The target is the ribonuclease P protein component from Limosilactobacillus fermentum.

Target sequence: MKKSYRIKKESDFQRVFETHNSVANHKFVIYQMQKPNQPHFRVGISVGKKVGNAVQRGWVKRRIRQTLLEVKPELKQDVDFLVIARKSAADLSMKEIKKNLVHALTLAHLFEEK

Starting minibinder sequence: NNLTPEEKEKIGNAAISFRFLILEVKHAEEPMTDEDMKDSLRELIEQNGLSKKVAKEVVKHMKKKLSKKDKHAQTLLSLFQEVADEMQ

Predicted starting complex, target first:
């Protein structure tokens, strides 16, 4: 996923966090903020220390990015959002990461309505 | 306060890491202990390559920006100060 799709500035992260607009399932927490006129979404991803060692956290993070790439055409574009992997995400297969992340994104209403 | 551009960049990146740690604590499935939080802060320091000087600057930076009403943020801030003070 291209670097332009990543939130980079601390102030941009702070604004998303300060919305307090979050939803969660057992595996992921999603924060979001409307960004009118933004040409595409931006995302920040965090995999907490309780998920595992650096290798496990890297693996989970890469699978989150892969899921986001796969669903990219279907996601709302005028948004900044955060994906936070919870401890229970530690042992998920790729299939389970995709299922649970898509579910969390759906609860957050981050898919475009047709 | 003679921070290099590299040190300023490290402060910014560490601030982002710290904000995610606040969220991790807030959304933890089991309450994190003080030692869990300190271990996470030590990892934050290591992953961001923070010296003692720069770690103290991150604490100062976050004190200015975080709400005093956010209990999780204030707990982590207090522990970050402790961890920074223990550095060589």
């Amino acid at each position: 996923m291209k670097k332009s799709y990543r939130i980079k500035k601390e102030s941009d992260f702070q604004r998303v966090f300060e919305t307090h607009n979050s939803v969660a399932n057992h595996k992921f927490v999603i924060y979001q903020m409307q960004k009118p006129n933004q040409p595409h979404f931006r995302v920040g991803i965090s995999v907490g220390k309780k998920v595992g060692n650096a290798v496990q956290r890297g693996w989970v993070k890469r699978r989150i990015r892969q899921t986001l790439l796969e669903v990219k055409p279907e996601l709302k574009q005028d948004v900044d959002f955060l994906v936070i992997a919870r401890k229970s995400a530690a042992d998920l297969s790729m299939k389970e990461i995709k299922k649970n992340l898509v579910h969390a994104l759906t609860l957050a209403h981050l898919f475009e309505e047709k | 306060n003679n921070l290099t551009p590299e040190e300023k960049e490290k402060i910014g990146n560490a601030a982002i890491s710290f904000r995610f740690l606040i969220l991790e604590v807030k959304h933890a499935e089991e309450p994190m202990t003080d030692e869990d939080m300190k271990d996470s802060l030590r990892e934050l320091i290591e992953q961001n390559g923070l010296s003692k000087k720069v770690a103290k600057e991150v604490v100062k930076h976050m004190k200015k920006k975080l709400s005093k009403k956010d209990k999780h943020a204030q707990t982590l801030l207090s522990l970050f100060q402790e961890v920074a003070d223990e550095m060589q």

All structures and binding outcomes described here are computed predictions rather than measurements.

## Variant 1: E24Q, K26M, E30D

The starting design is the first template. In its first helix, Glu24 rests on target Gly48 and hydrogen bonds to the backbone of target Lys49, while Lys26 hardly reaches the target. Binder Glu30, in the following loop, forms a salt bridge with target Lys87.

Predicted binding is essentially unchanged, so the template stays. Gln24 hydrogen bonds to target Ser46 instead, Met26 meets target Phe17, and Asp30 keeps the salt bridge. The polar contacts seem to be traded for near equivalents.

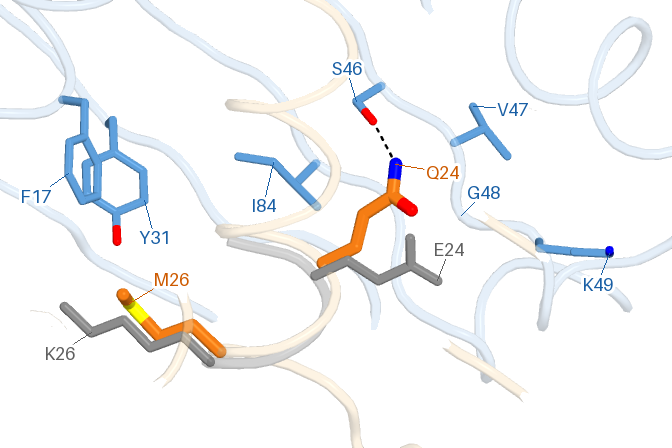
E24Q and K26M near target Phe17, Ser46 and Gly48, with old side chains gray, new ones orange and target residues blue. Only one of the repeated predictions is pictured each time, with dashes for its possible hydrogen bonds; only those that persist from model to model count as bonds in the text.

## Variant 2: E24D, E29V

Binder Glu24, beside target Gly48 and Lys49, is shortened by one carbon. Valine replaces loop residue Glu29, which lies against target Arg86 and hydrogen bonds to target Ser88.

The calculation disfavors this variant, and it is dropped. Both new side chains only graze the target. Insufficient reach is a plausible reason, though the two effects cannot be separated.

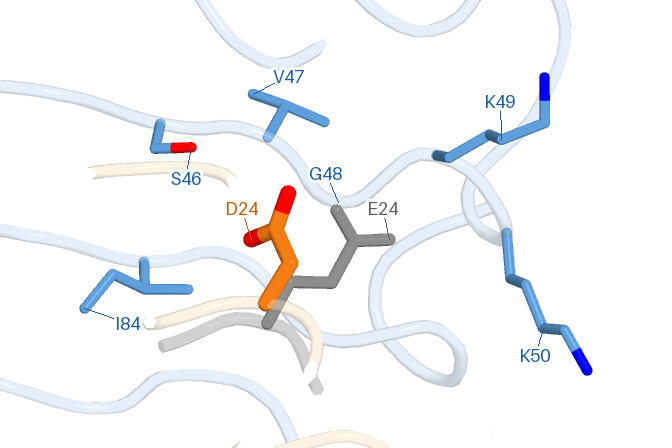
E24D beside target Ser46, Gly48 and Lys49.

## Variant 3: F20H, S40Q, K65H

Phe20, in the binder's first helix, sits on a largely nonpolar patch formed by target Phe13, Gly44, Ser46, Leu82 and Ile84. Binder Ser40 and Lys65, in the second and third helices, make only glancing contact.

The modelled interaction gets far weaker, and the template is retained. The variant cannot be placed reliably on the target, so its contacts are unknown. A polar histidine on the nonpolar patch is the likeliest problem, but it is not tested alone.

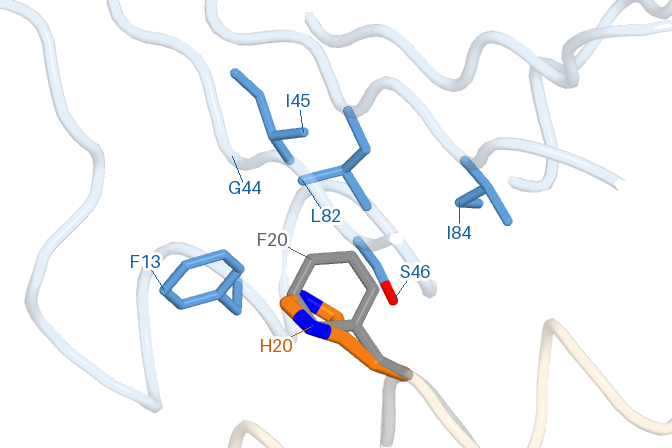
F20H, laid onto the template's pose, among target Phe13, Ser46, Leu82 and Ile84.

## Variant 4: F20M, E29L

Methionine now replaces binder Phe20 on the patch around target Phe13. Leucine replaces binder Glu29, the hydrogen bond partner of target Ser88.

Predicted binding is improved, and this variant becomes the template. Met20 contacts target Phe13, Ile45, Ser46 and Leu82, while Leu29 lies against target His26, Arg86 and Ser88. Binder Ile22 also gains contact with target Phe17. Flexible, nonpolar methionine may adapt well to the patch, and leucine may make up in packing what it loses in hydrogen bonds. Neither can be credited separately.

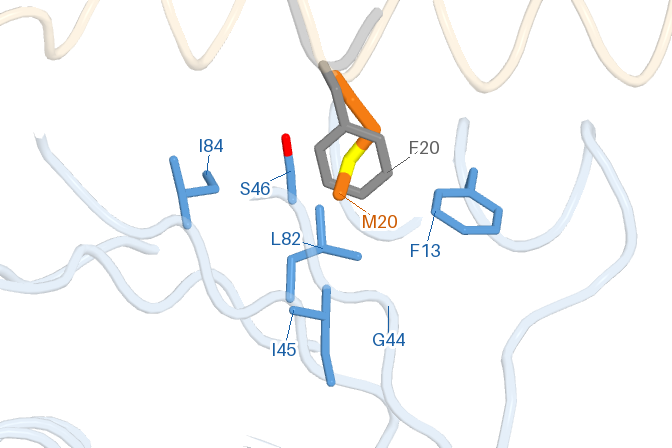
F20M against target Phe13, Ile45, Ser46 and Leu82.

## Variant 5: R19K, K65I

Arg19, in the binder's first helix, lies along target Gln14 and Phe17. Binder Lys65 only brushes the same target helix.

The calculation has no clear preference, and the template stands. Lys19 touches target Phe13 and Phe17, forms a salt bridge with target Glu10 and hydrogen bonds to target Gln14, while Ile65 remains peripheral. The added polar bonds may do little more than repay the cost of displacing water.

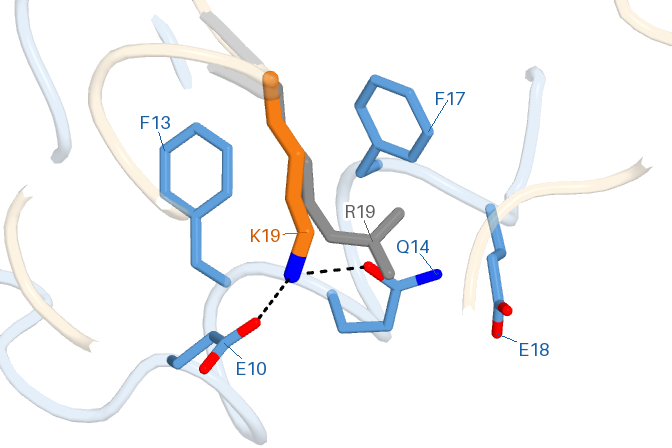
R19K near target Glu10, Phe13, Gln14 and Phe17.

## Variant 6: L23M

Binder Leu23, a helical turn beyond Met20, nestles among target Phe17, Tyr31 and Ile84. It is the only residue replaced.

This variant is expected to be a much weaker binder and is set aside. Met23 still touches target Phe17 and Ile84 but loses Tyr31. Since leucine and methionine are both hydrophobic and similar in size, the site probably depends on leucine's branched shape.

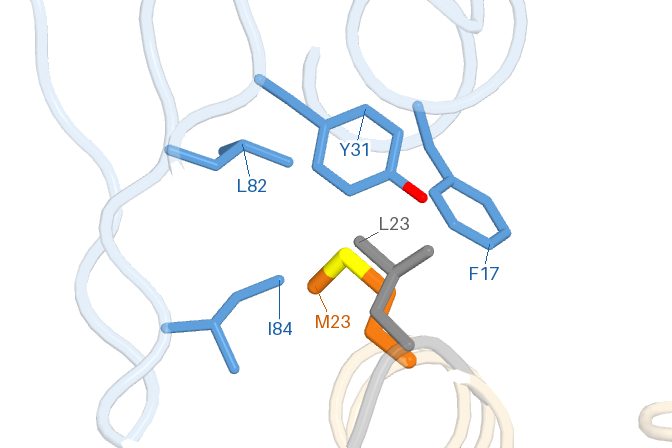
L23M among target Phe17, Tyr31 and Ile84.

## Variant 7: E30D, M32Y, E43D

In the binder's loop, Glu30 pairs with target Lys87, and Met32 has no lasting target contact. Glu43, in its second helix, forms salt bridges with target Lys49 and Arg57.

The modelled interaction gets stronger, and all three replacements enter the template. Asp30 and Asp43 keep the bridges to target Lys87 and Lys49, respectively, and Tyr32 settles against target Lys50. Binder Glu24 shifts its hydrogen bond from the target's Lys49 backbone to Ser46. An aromatic ring can cover a lysine's hydrocarbon stem, and shorter acids have less flexibility to lose on binding; either effect might contribute.

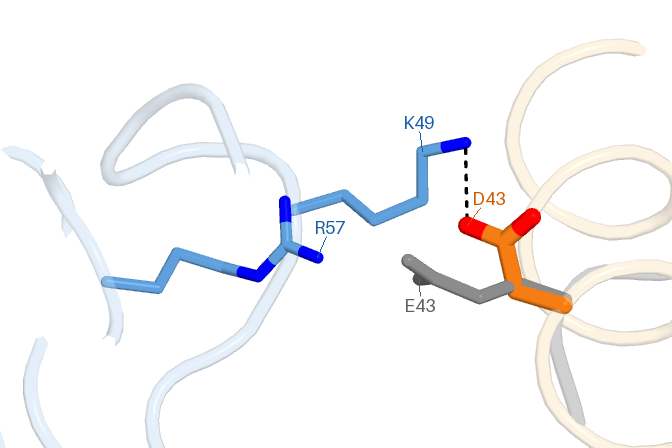
E43D facing target Lys49 and Arg57.

## Variant 8: I16M, D43S, K65E

Ile16, in the binder's first helix, touches target Glu10 and Phe13. Binder Asp43 pairs with target Lys49, and in this template binder Lys65 pairs with target Glu10.

Predicted binding is sharply reduced, so none of these is kept. Met16 extends its contacts to target Ile7, Lys8 and Lys9, but both salt bridges disappear. Ser43 offers target Lys49 only a hydrogen bond, and Glu65 puts an acid where a base faced target Glu10. Lost charge complementarity is a likely cause, although Met16 may share the blame.

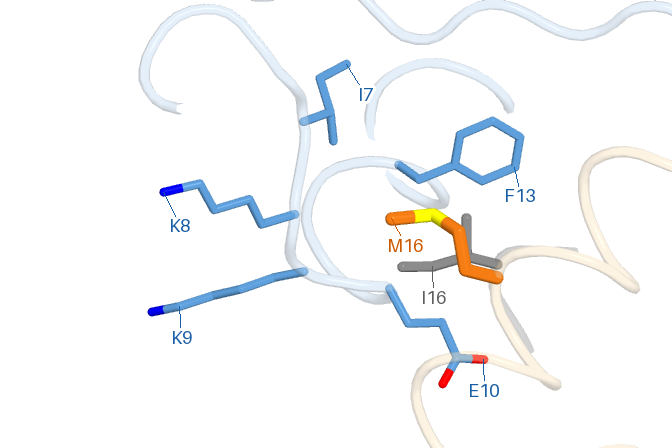
I16M beside target Ile7, Lys8, Lys9, Glu10 and Phe13.

## Variant 9: L23E, E24Y, Y32R

Binder Leu23 occupies the site formed by target Phe17, Tyr31 and Ile84. Binder Glu24 hydrogen bonds to target Ser46, and binder Tyr32 leans on target Lys50.

The variant is strongly disfavored by the calculation and is discarded, with no dependable binding arrangement emerging. Glu23 would bury a charge in a hydrophobic site, Tyr24 could crowd the target backbone, and Arg32 would approach a like charge. Any of these could be responsible.

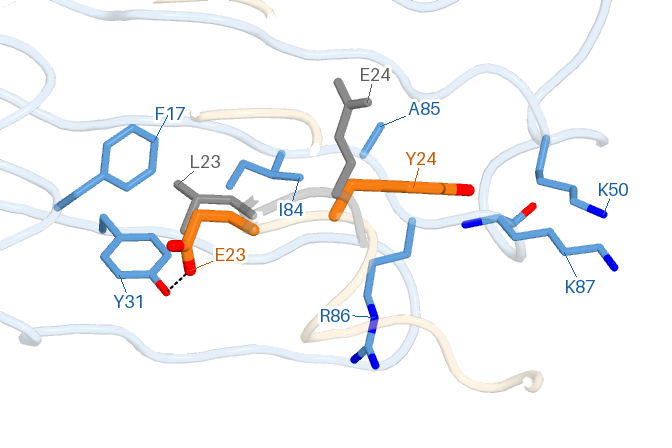
L23E and E24Y with target Phe17, Tyr31, Ile84 and Arg86.

## Variant 10: R19M

Binder Arg19, still lying along target Gln14 and Phe17, is replaced on its own.

The result is superior by the score and becomes the template. Met19 keeps both contacts and adds target Phe13. Lysine also reached that ring in variant 5 without a net gain, so the benefit probably comes from placing an uncharged, hydrophobic chain beside the two aromatic rings.

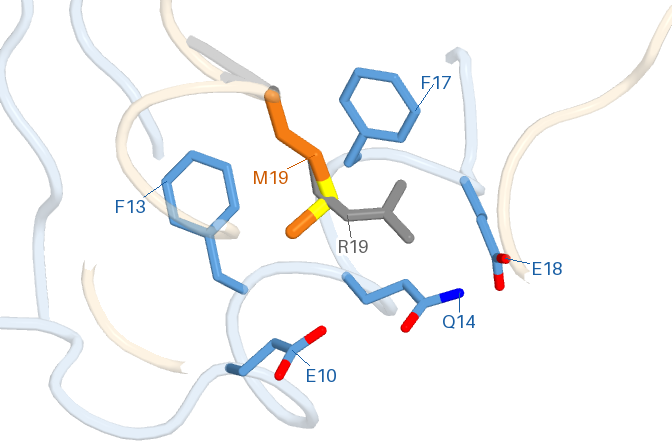
R19M next to target Phe13, Gln14 and Phe17.

## Variant 11: L29M

Leu29, in the binder's loop, contacts target His26, Arg86 and Ser88.

With methionine here, the modelled interaction is about as strong as before, and leucine stays. Met29 retains target Arg86 and Ser88 but loses His26, which suggests that the histidine contact is dispensable. The same replacement was costly at position 23, so how conservative a change is depends on its surroundings.

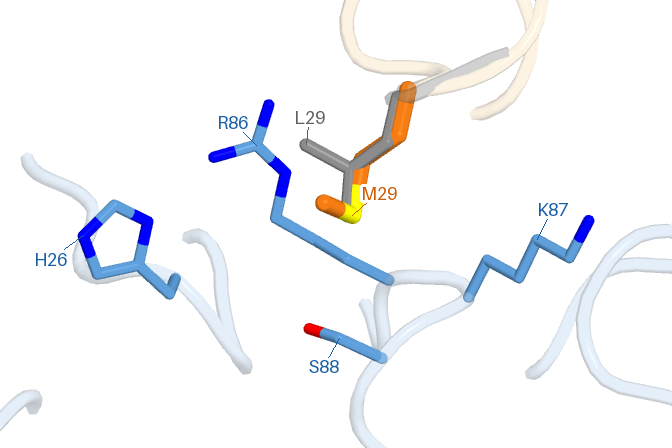
L29M near target His26, Arg86 and Ser88.

## Variant 12: I16Y, M20Q, D43A

Binder Ile16 and Met20 both touch target Phe13, with Met20 also covering the target strand from Gly44 to Ser46. Binder Asp43 here pairs with target Lys49 and Arg57.

This variant is inferior by the score and is not carried forward. Tyr16 and Gln20 hydrogen bond to the backbones of target Ile7 and Ile45, respectively, while Ala43 touches target Lys49 without any salt bridge. The new bonds may fail to offset the lost charge and the polar amide on a nonpolar patch.

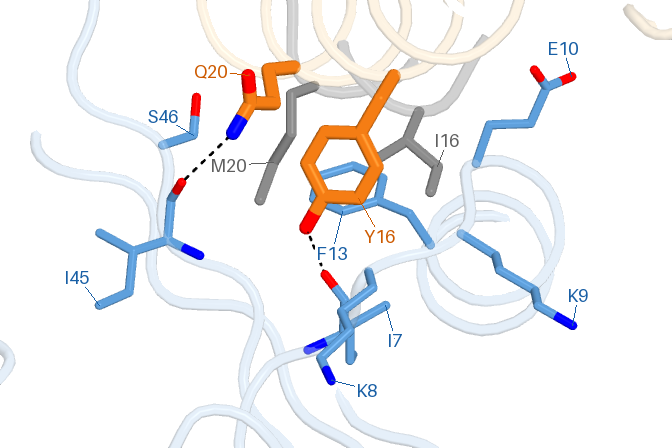
I16Y and M20Q near target Ile7, Phe13, Ile45 and Ser46.

## Variant 13: I22V

Ile22, in the binder's first helix, touches target Phe17. Valine is one carbon smaller.

Predicted binding is about the same, and the template keeps isoleucine. Val22 still reaches the ring, so the extra carbon appears to contribute little.

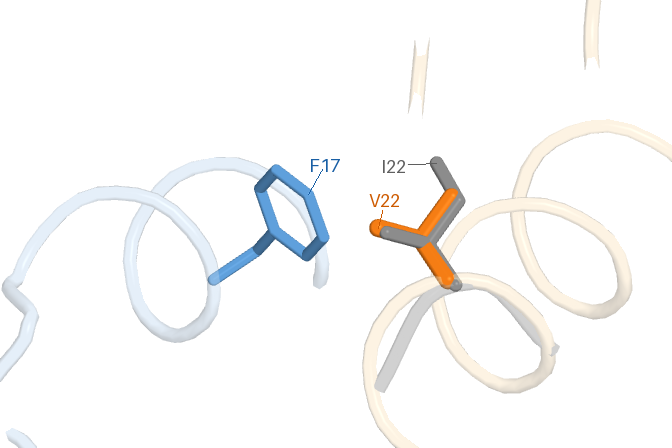
I22V beside target Phe17.

## Variant 14: L29E, D30E

Two binder loop positions return to their starting residues. Leu29 lies against target His26, Arg86 and Ser88, and Asp30 pairs with target Lys87.

The calculation favors neither version, so the template remains. Glu29 hydrogen bonds to the target backbone at Lys87 and Ser88, and Glu30 preserves the salt bridge. Polar bonding and nonpolar packing seem comparably useful at position 29.

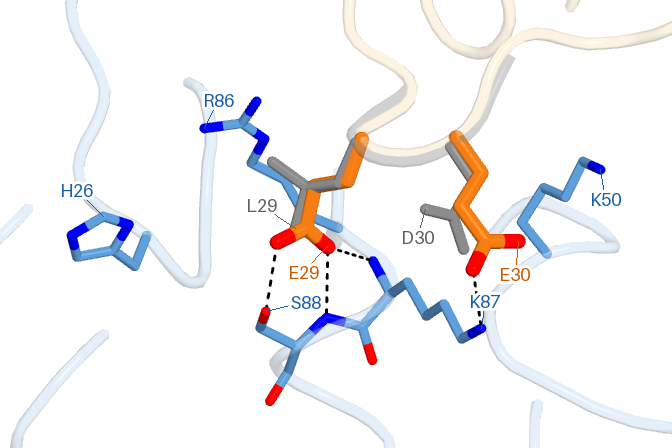
L29E and D30E alongside target Arg86, Lys87 and Ser88.

## Variant 15: D30E, Y32M, D70N

Binder Asp30 pairs with target Lys87, and binder Tyr32 rests on target Lys50. Asp70, in a later binder loop, scarcely reaches target Phe17.

The variant is level with the template by the score and is not adopted. Glu30 holds the bridge, Met32 makes no steady contact, and Asn70 stays marginal. Binder Asp36 now lies against target Lys50, perhaps compensating for the tyrosine. Two replacements from variant 7 are thus undone at no evident cost, which hints at a role for E43D without isolating it.

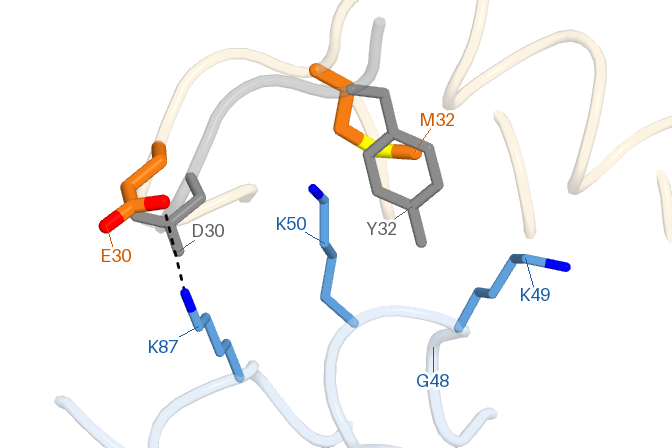
D30E and Y32M near target Lys50 and Lys87.

## Variant 16: L29E, K56R

Glutamate again replaces binder Leu29 beside target His26, Arg86 and Ser88. Arginine replaces Lys56, which sits in the binder's third helix without a regular target partner.

Predicted binding is effectively unchanged, as is the template. Glu29 forms the hydrogen bonds seen in variant 14, and Arg56 remains unengaged. This supports treating glutamate and leucine as alternatives at position 29.

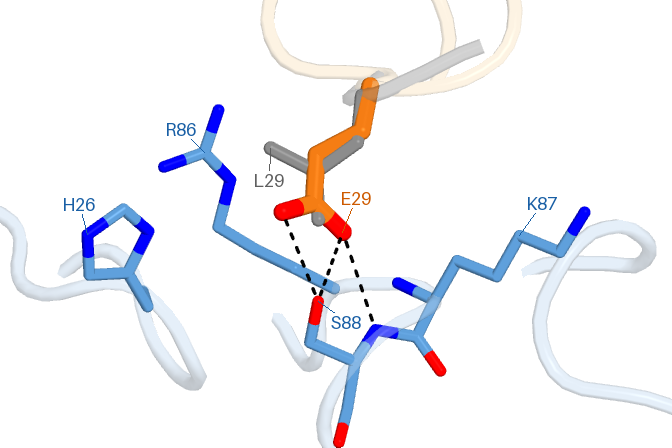
L29E next to target His26, Arg86, Lys87 and Ser88.

## Variant 17: D30L, M62H

Leucine replaces binder Asp30, the charged partner of target Lys87. Histidine replaces Met62 of the binder's third helix, which only skims target Glu10.

The modelled interaction gets much weaker, and the template is kept. Leu30 touches target Lys87 but cannot pair with its charge. His62 has no steady target contact, and binder Lys65 stops packing against target Glu10. The missing salt bridge is a plausible cause, but histidine might also disturb the binder's own helical packing.

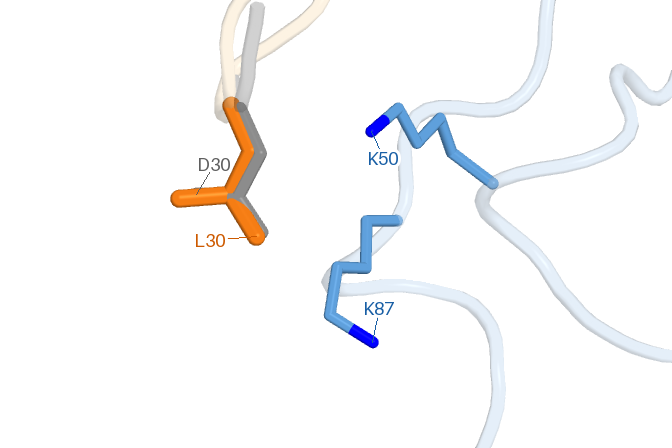
D30L near target Lys50 and Lys87.

## Variant 18: M20F, L29E

Both replacements from variant 4 are reversed. Binder Met20 covers target Phe13 and Gly44 through Ser46, while binder Leu29 meets target His26, Arg86 and Ser88.

The variant is expected to bind about as well as the template, which stays in place. Phe20 additionally reaches target Leu82 and Ile84, and Glu29 regains its hydrogen bonds. The earlier advantage of methionine and leucine is not evident in this background, and the contacts do not explain why.

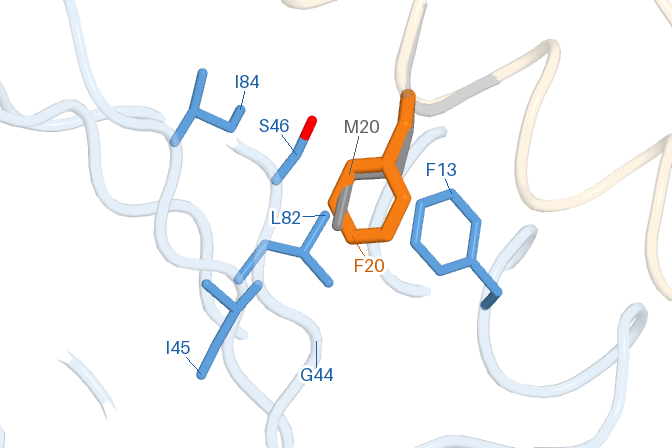
M20F among target Phe13, Ser46, Leu82 and Ile84.

## The resulting design

The best design overall is variant 10, which carries R19M, F20M, E29L, E30D, M32Y and E43D. Its predicted binding is greatly improved over the start, and its interface is modelled with confidence.

Final sequence: NNLTPEEKEKIGNAAISFMMLILEVKHALDPYTDEDMKDSLRDLIEQNGLSKKVAKEVVKHMKKKLSKKDKHAQTLLSLFQEVADEMQ

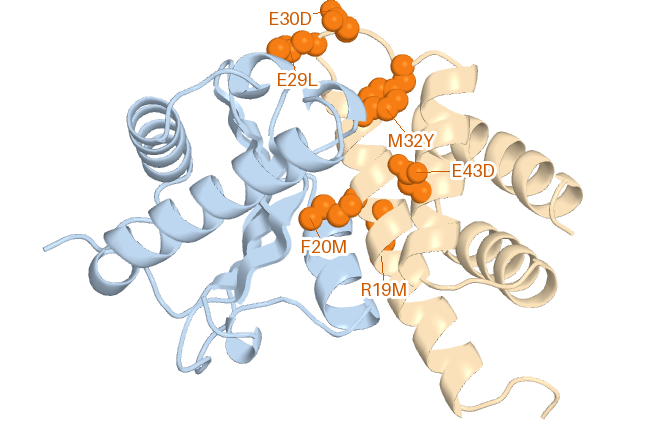
The whole final complex, with the target pale blue, the binder pale orange and side chains that differ from the start as orange spheres.

## What the target wants

The predictions favor a hydrophobic face on the binder's first helix, laid across target Phe13, Phe17, Tyr31 and Ile84. The clearest evidence, from single replacements, supports leucine at position 23 and methionine at 19. Position 20 accepts methionine or phenylalanine, and 22 accepts isoleucine or valine. Beside this face, glutamate or glutamine at 24 can hydrogen bond to target Ser46. Binder Ile16 touches target Phe13 and binder His27 bonds to target Tyr31, though neither is tested alone.

Around this core, the favored designs match the target's charges: an acid at binder position 30 for target Lys87, another at 43 for target Lys49 and Arg57, and no acid at 65 near target Glu10. Binder position 29 is permissive, taking leucine, methionine or glutamate.

The predictions argue against methionine at 23. Less certainly, because these replacements came in combinations, they also argue against polar residues at 20 or 23, shortening both 24 and 29, and removing the acid at 30 or 43. Additional contacts alone do not ensure better predicted binding; shape and chemistry appear to matter more.